The target is a BON domain-containing protein from Rhizobium, possibly a single domain of it: MVGILNLLTIRPCPTVPAVRRRIEEALKRSAEVDAGGISVKVQDDKVVLEGGVCAWHERGVAERTAWSVPGVTAVENHIRIN

The starting binder is an antibody Fv: VH: QVQLQESGPGLVKPSETLSLTCTVSGGSISGDLMWYGWIRQPPGKGLEWIGSILGSVRTDYNPSLKSRVTISVDTSKNQFSLKMNSMTAADTAVYYCARDGDFGPLSAPGFPNIAYDYWGQGTLVTVSS VL: QSALTQPPSVSGAPGQRVAISCTGSSANIGAGSYVHWYQQLPRTAPKLLIYGNSERPSGVPDRFSGSQSGTSASLVITGLQPEDEADYFCQSADSSLKAQVFGTGTKVTVL

In silico complex, binder last:
């Protein structure tokens, strides 16, 4: 599948789908947070986090993860502590 | 327990480059995905944010200093560093390294909002001939 | 100039209440950016005293409280004690300057 390989080389400007996927993948790799309870929305260059976690630490991890992705200029964190 | 320690020269000549290092213990700069930063304070004056690094992947600088400041990470030594070019007498200050607290979301739309909970003891840097 | 303005000094007798204002703008506190407060004792590093407008880190007495309204924030110290004599700084983020911004600082004197 030649087209799949080309998707792996998006370099000059991140797109909205790539930003959301990078955040979701980073949350899944985190041992400190359950990514299943977090919803990620991307509106242009803004990230909106929603859902619930068990501790303040997890909410902080989710937000810092969003800020770590190239192209993100704003984060709104609406994650609740269950 | 996270601890931070600044190291570097206490005296720098005008026009030369300041190089400071912050050694982190009780945490992992590349592994913990926390904001680490440099803040300075001229003697008897207020605090000025120089810049911050998130993990080893994102760096933000004070725009008034950005042209002459570089913050970098040495993951093998668990250290992060400040280089500041073209030092002048106005750059004489105590330089602190610091880390974000683990308090949850402290964001504002348009720029990260950081609450610095861990501080080094500070190192005085004097710019003089 | 600083994006956050504080009075240069405030004073009170032991047991009294003092308040420190932190005046910002629509680009920082007025945009909903959280305000943090630091206590700096003489010849020491700043210590985080209040974060997220009103939250106290573990170990900070409840006689310290913070609040935010509009483009301004306030730190209140009740039951003032001699060891509270220090410099106090507010801090927030400014979306226009793209920076963390500290207040001008307030010296608290215990009479």
């Amino acid at each position: 599948m030649v087209g799949i390989l080309n998707l792996l080389t998006i370099r000059p400007c991140p797109t909205v789908p790539a930003v959301r996927r990078r955040i979701e993948e980073a949350l899944k790799r985190s041992a400190e947070v359950d990514a299943g309870g977090i919803s990620v929305k991307v509106q242009d260059d803004k990230v909106v986090l929603e859902g619930g976690v068990c501790a303040w630490h997890e909410r902080g991890v989710a937000e810092r993860t969003a800020w770590s992705v190239p192209g993100v200029t704003a984060v709104e964190n609406h994650i609740r502590i269950n | 327990q996270v601890q931070l320690q600044e190291s570097g020269p206490g005296l720098v000549k005008p026009s030369e480059t300041l190089s400071l290092t912050c050694t982190v213990s009780g945490g992992s700069i590349s592994g913990d995905l926390m904001w680490y930063g440099w803040i300075r304070q001229p003697p008897g004056k207020g605090l000025e944010w120089i810049g911050s690094i998130l993990g080893s992947v994102r760096t933000d600088y004070n725009p008034s200093l950005k042209s002459r400041v570089t913050i970098s990470v040495d993951t093998s030594k668990n250290q992060f560093s400040l280089k500041m070019n073209s030092m002048t007498a106005a750059d004489t200050a105590v330089y602190y390294c610091a880390r974000d607290g683990d308090f949850g979301p402290l964001s504002a739309p348009g720029f990260p909002n950081i609450a610095y909970d861990y501080w080094g003891q500070g190192t005085l840097v004097t710019v003089s001939s | 100039q600083s994006a956050l303005t504080q009075p240069p000094s405030v004073s009170g007798a032991p047991g009294q209440r003092v308040a420190i204002s932190c005046t910002g703008s629509s680009a920082n506190i007025g945009a909903g950016s959280y305000v943090h407060w630091y206590q700096q004792l003489p010849r020491t590093a700043p210590k985080l005293l209040i974060y997220g407008n009103s939250e106290r880190p573990s170990g900070v007495p409840d006689r310290f409280s913070g609040s935010q309204s509009g483009t301004s924030a306030s730190l209140v110290i009740t039951g003032l004690q001699p060891e509270d004599e220090a410099d106090y700084f507010c801090q927030s983020a400014d979306s226009s300057l793209k920076a963390q911004v500290f207040g001008t600082g307030t010296k608290v004197t215990v009479l």

The site centres on a target helix bearing Glu63, Arg64, Thr65, Trp67 and Ser68, which all three VH CDR loops approach. Antibody residues are marked VH or VL, unmarked residues are the target's, and numbering is sequential along each chain. Every structure and binding effect here is a model's prediction, and none comes from an experiment.

## Tyrosines at VH 34 and 54

VH Met34 rests against Arg64, and VH Leu54 against Arg64, Trp67 and Ser68. If we change both to Tyr, does the mutant retain less affinity than the starting design?

Yes, it is predicted to retain less. It cannot be placed reliably on the target, and we cannot apportion the blame.

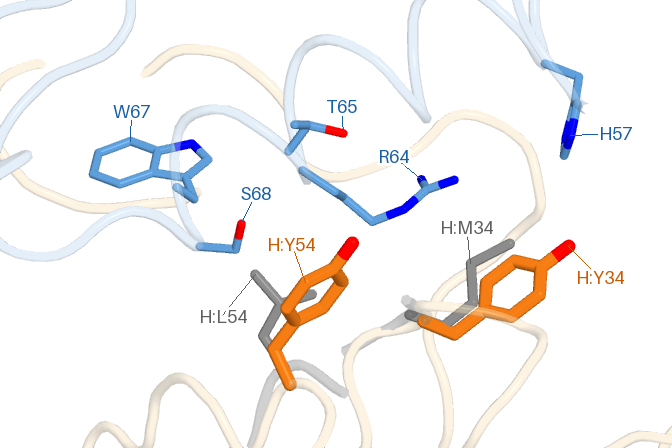
VH Met34 to Tyr and VH Leu54 to Tyr, overlaid on the earlier pose, with old side chains gray, new ones orange, and target residues including Arg64 and Trp67 blue. Here and below, any dashes link polar atoms that lie close in one sampled model; the discussion ignores those that don't recur across predictions.

## VH 59 and 108

VH Thr59 has no lasting target contact, and VH Ala108 grazes Trp67. Would VH Thr59 to Ile with VH Ala108 to Val strengthen the grip?

No, predicted binding stays roughly where it was, and neither change is kept. VH Ile59 remains uninvolved and VH Val108 only brushes Trp67 and Val75, probably burying little extra surface.

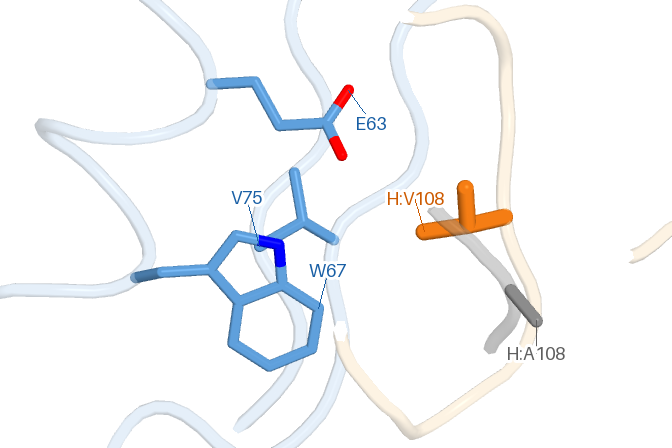
VH Ala108 to Val, with Glu63, Trp67 and Val75.

## Tyrosine alone at VH 54

VH Leu54, in CDR-H2, lies across Arg64, Trp67 and Ser68. Does changing it alone to Tyr raise, lower or preserve binding?

It lowers predicted binding. The bound arrangement becomes uncertain, so the contacts offer no explanation.

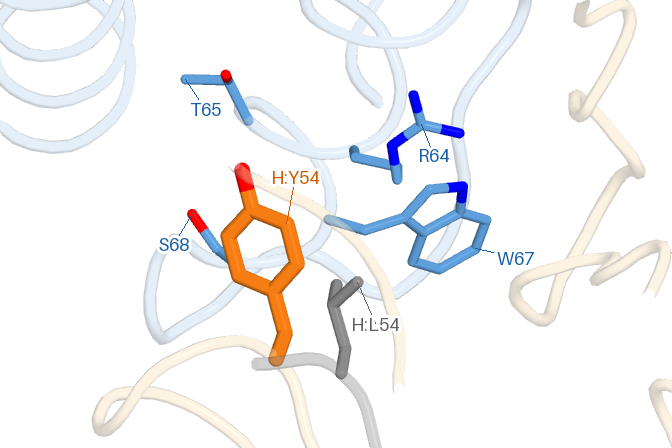
VH Leu54 to Tyr, with Arg64, Trp67 and Ser68.

## VH 54 and 111

Consider VH Leu54 to Arg, at that same helix contact, with VH Phe111 to Leu, where the ring skims Trp67 and Thr73. Should we expect better or worse binding?

Worse: modelled binding drops, leaving no clear placement. A positive charge near Arg64 may be unfavorable, though either change could be responsible.

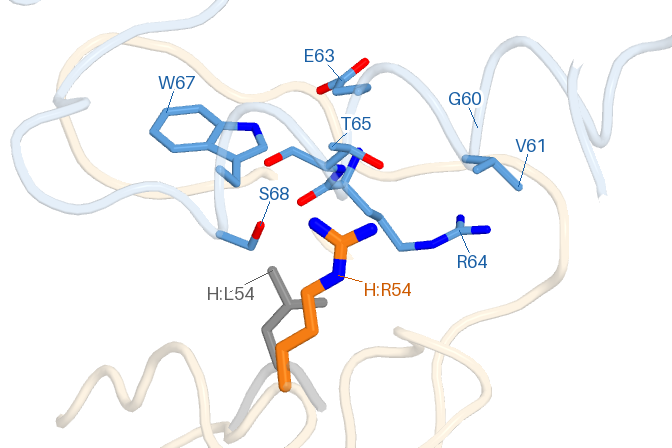
VH Leu54 to Arg, overlaid on the earlier pose, with Glu63, Arg64 and Trp67.

## VH 58 and 110

VH Arg58 leans on Trp67 and hydrogen-bonds to the backbone of Trp67 and Val72, while VH Gly110 grazes Thr73 and Ala74. Does VH Arg58 to Ile with VH Gly110 to Arg make a worse binder?

Yes, worse in the prediction, with no dependable pose. An isoleucine side chain cannot form those hydrogen bonds, although the added arginine may also matter.

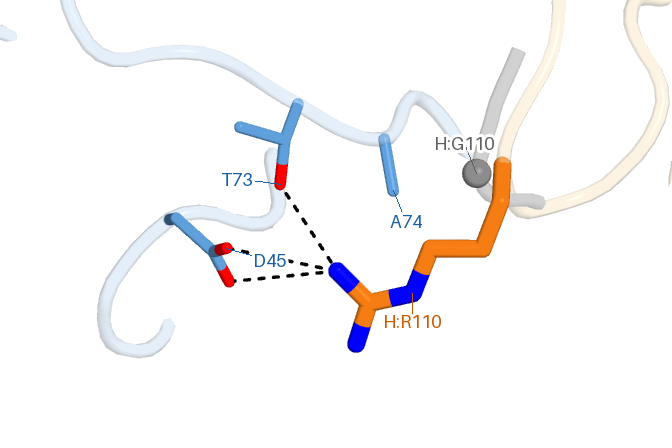
VH Gly110 to Arg, with Asp45, Thr73 and Ala74.

## Glycine at VH 54

VH Leu54 to Gly removes the side chain facing Arg64, Trp67 and Ser68. Does this mutant hold less affinity?

Yes, computed affinity falls, and its position on the target is unclear. The helix probably benefits from a side chain covering it here.

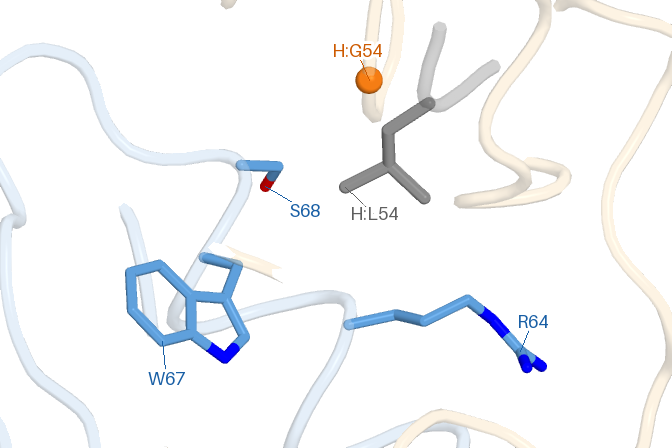
VH Leu54 to Gly, with Arg64, Trp67 and Ser68.

## VH 107

VH Ser107 touches Trp67 and hydrogen-bonds to Glu63 through both backbone and hydroxyl. Would VH Ser107 to Leu tighten the hold?

No, predicted binding hardly moves. The leucine finds no steady partner, suggesting that the serine's contacts are dispensable in this design.

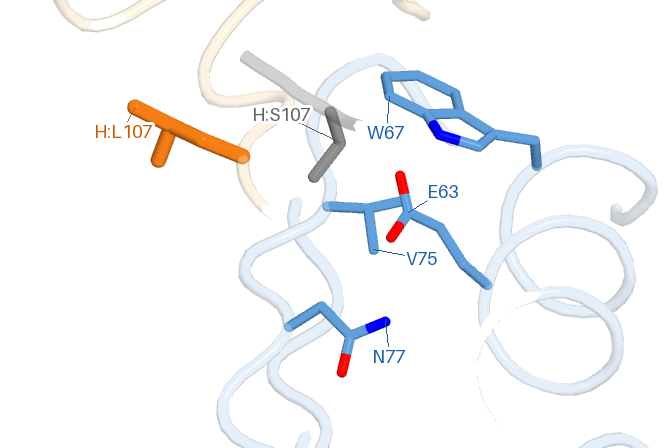
VH Ser107 to Leu, with Glu63, Trp67, Val75 and Asn77.

## VH 101

VH Gly101 only just reaches Arg64. Does VH Gly101 to Gln raise, lower or preserve binding?

It preserves modelled binding. The glutamine makes no lasting target contact, so its amide probably contributes little.

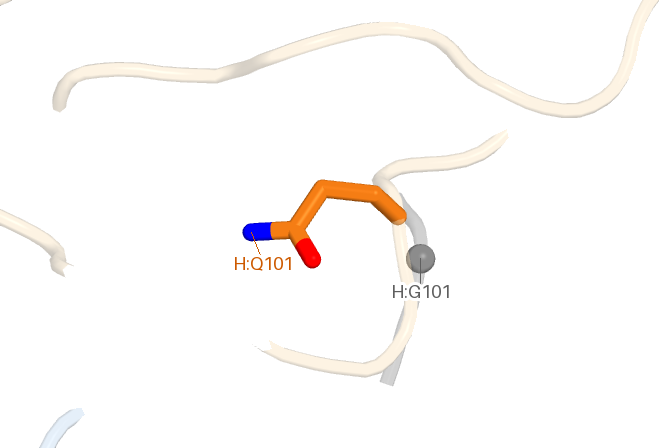
VH Gly101 to Gln, with no target residue near enough to draw.

## VH 54 and 102

VH Leu54 covers the helix, and VH Asp102 forms a salt bridge with Arg64. Is VH Leu54 to Ile with VH Asp102 to Glu better or worse?

Neither: predicted binding is about the same. VH Ile54 meets Arg64 and Ser68 but misses Trp67, and the salt bridge disappears. VH Leu33 also stops resting against Arg64, and VH Val57 leaves Ser68. The contacts do not explain why these losses cost so little.

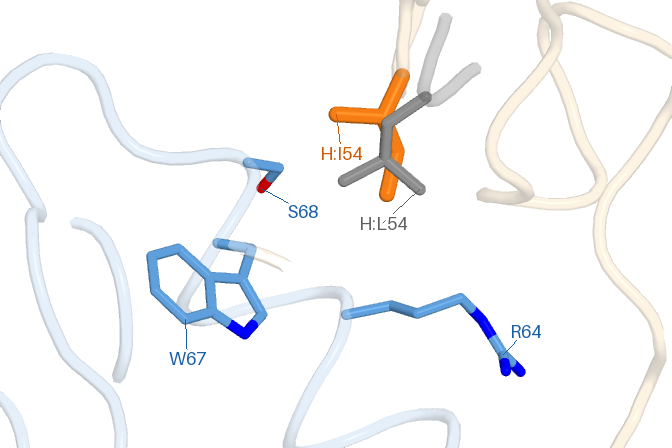
VH Leu54 to Ile, with Arg64, Trp67 and Ser68.

## VH 33

VH Leu33, in CDR-H1, sits against Arg64 and Thr65, and its backbone hydrogen-bonds to Arg64. Is the VH Leu33 to Ser mutant worse at binding?

Yes, it is predicted to be worse and has no reliable placement. Serine can offer the same backbone bond, so the likely loss is leucine's nonpolar bulk.

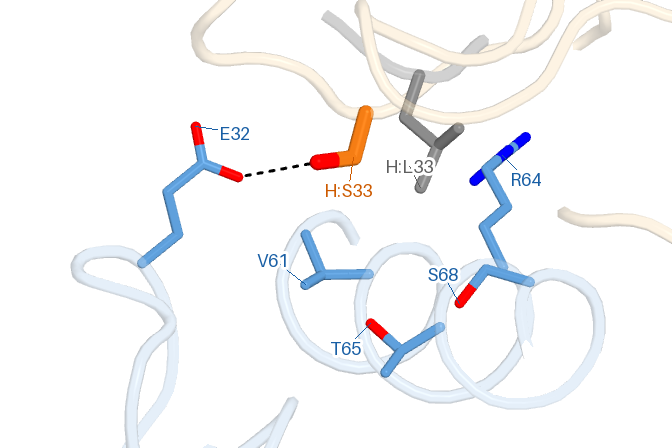
VH Leu33 to Ser, with Val61, Arg64, Thr65 and Ser68.

## VH 102 and 107

VH Asp102 pairs with Arg64, and VH Ser107 contacts Glu63 and Trp67. Does VH Asp102 to Asn with VH Ser107 to Ala leave less affinity?

No, computed affinity is about the same. VH Asn102 hydrogen-bonds to Arg64 and touches His57, while VH Ala107 keeps the backbone bond to Glu63 and meets Glu76. These contacts may compensate for the missing charge and hydroxyl. The starting sequence remains the best design so far.

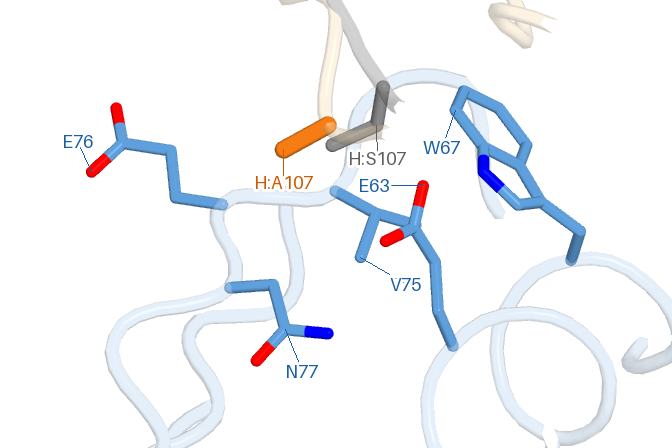
VH Ser107 to Ala, with Glu63, Trp67 and Glu76.

## VH 60

VH Asp60, in CDR-H2, has no regular partner on the target. Would VH Asp60 to Phe strengthen the grip?

Yes, it strengthens predicted binding, and the change is carried forward. VH Phe60 settles against Trp67, while VH Leu33 exchanges Thr65 for Ser68. An aromatic ring probably suits tryptophan's broad, largely nonpolar surface better than a short carboxylate does.

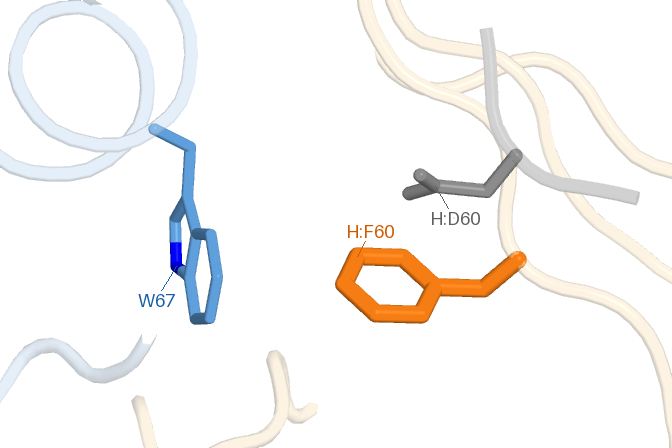
VH Asp60 to Phe, with Trp67.

## VH 35 and 100

In this design, VH Trp35 lies against Arg64 and Trp67, and VH Asp100 forms a salt bridge with Arg64. Does VH Trp35 to Thr with VH Asp100 to Ser raise, lower or preserve binding?

It lowers modelled binding, and neither change is kept. The pose becomes doubtful, perhaps from losing the large ring, the charge pair or both.

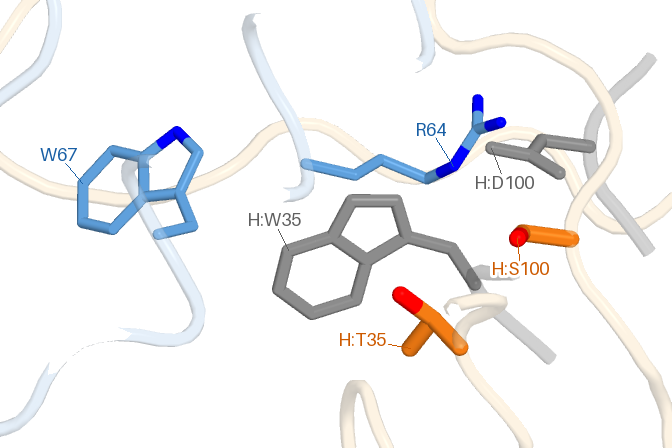
VH Trp35 to Thr and VH Asp100 to Ser, with Arg64 and Trp67.

## VH 106 and 109

In CDR-H3, VH Leu106 contacts Trp56 and Arg59, and VH Pro109 brushes Ala74 and Glu76. Is VH Leu106 to Phe with VH Pro109 to Ala better or worse than the best design so far?

Better: predicted binding improves, and both changes stay. VH Phe106 rests on Trp56, and VH Ala109 grazes Glu76. New hydrogen bonds join the VH Gly104 backbone to Arg64, and the VH Gly110 backbone to that of Val75. The ring may suit Trp56, and removing proline may let the loop settle along the target's strand, but neither effect is isolated.

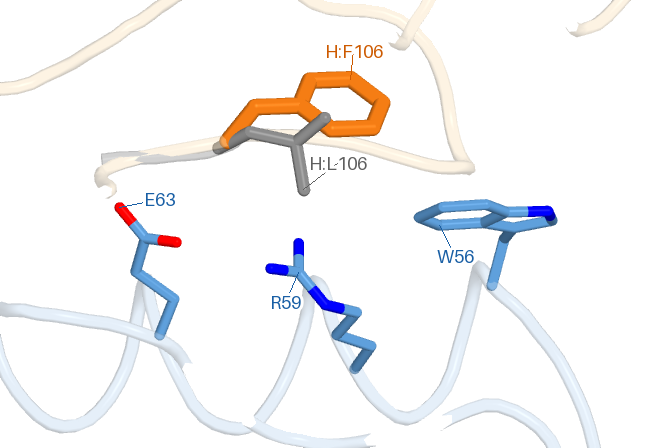
VH Leu106 to Phe, with Trp56, Arg59 and Glu63.

## Tyrosine at VH 54

VH Leu54 still lies across Arg64, Trp67 and Ser68. Is the VH Leu54 to Tyr mutant worse at binding than the best design so far?

No, it is predicted to be better, and the change is kept. Tyrosine retains those contacts and hydrogen-bonds to the Arg64 backbone, while the VH Ala108 backbone gains a bond to His78. The same change hurt the starting design, so the intervening changes may position the antibody in a way that accommodates the ring and its hydroxyl.

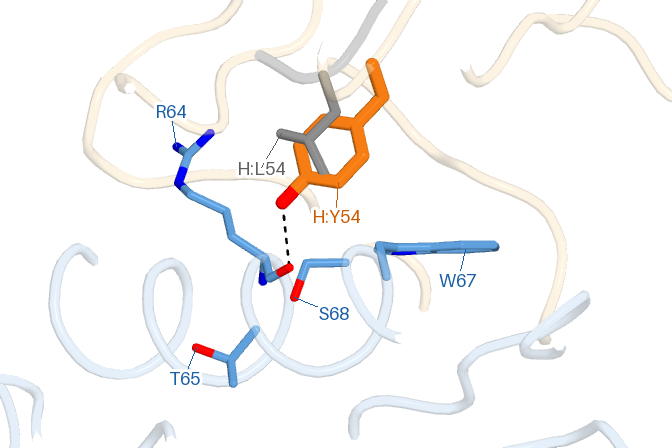
VH Leu54 to Tyr, with Arg64, Thr65, Trp67 and Ser68.

## What this target wants

The best design overall combines VH Leu54 to Tyr, VH Asp60 to Phe, VH Leu106 to Phe and VH Pro109 to Ala: VH: QVQLQESGPGLVKPSETLSLTCTVSGGSISGDLMWYGWIRQPPGKGLEWIGSIYGSVRTFYNPSLKSRVTISVDTSKNQFSLKMNSMTAADTAVYYCARDGDFGPFSAAGFPNIAYDYWGQGTLVTVSS VL: QSALTQPPSVSGAPGQRVAISCTGSSANIGAGSYVHWYQQLPRTAPKLLIYGNSERPSGVPDRFSGSQSGTSASLVITGLQPEDEADYFCQSADSSLKAQVFGTGTKVTVL

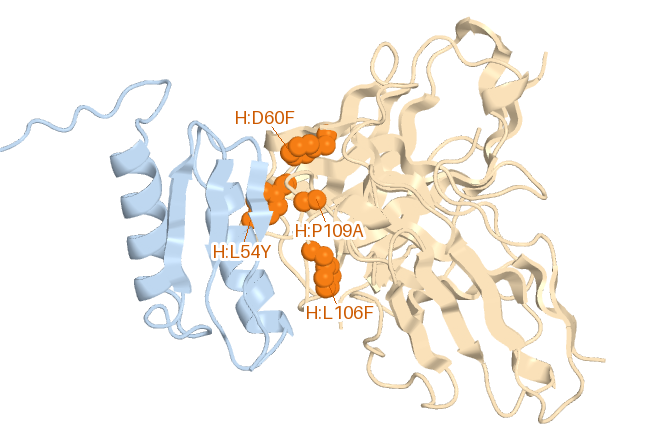
The final complex, with the target pale blue, the binder pale orange and the changed side chains as orange spheres.

Its predicted binding is far better than at the start, though confidence in the modelled interface is only moderate.

The predictions favor nonpolar, especially aromatic, cover for the target's tryptophans. VH Trp35, VH Tyr54, VH Phe60 and VH Pro112 surround Trp67, while VH Phe103, VH Phe106, VL Tyr34 and VL Tyr51 gather at Trp56. They also favor nonpolar side chains such as VH Leu33 and VH Met34 along Arg64. Hydrogen bonds complete the interface, from VH Arg58 to the target backbone and from the CDR-H3 backbone to Glu63, Arg64, Val75, Asn77 and His78.

Side-chain identity appears less important at VH 59, 101, 102, 107 and 108, among those tried. The predictions disfavor shrinking VH 33 or VH 54. Less certainly, because these changes came in pairs, they disfavor arginine at VH 54 and replacing VH Trp35, VH Arg58, VH Asp100 or VH Gly110. They favor tyrosine at VH 54 only in the design carrying the other retained changes, so a side chain has to be judged in the context of the whole interface.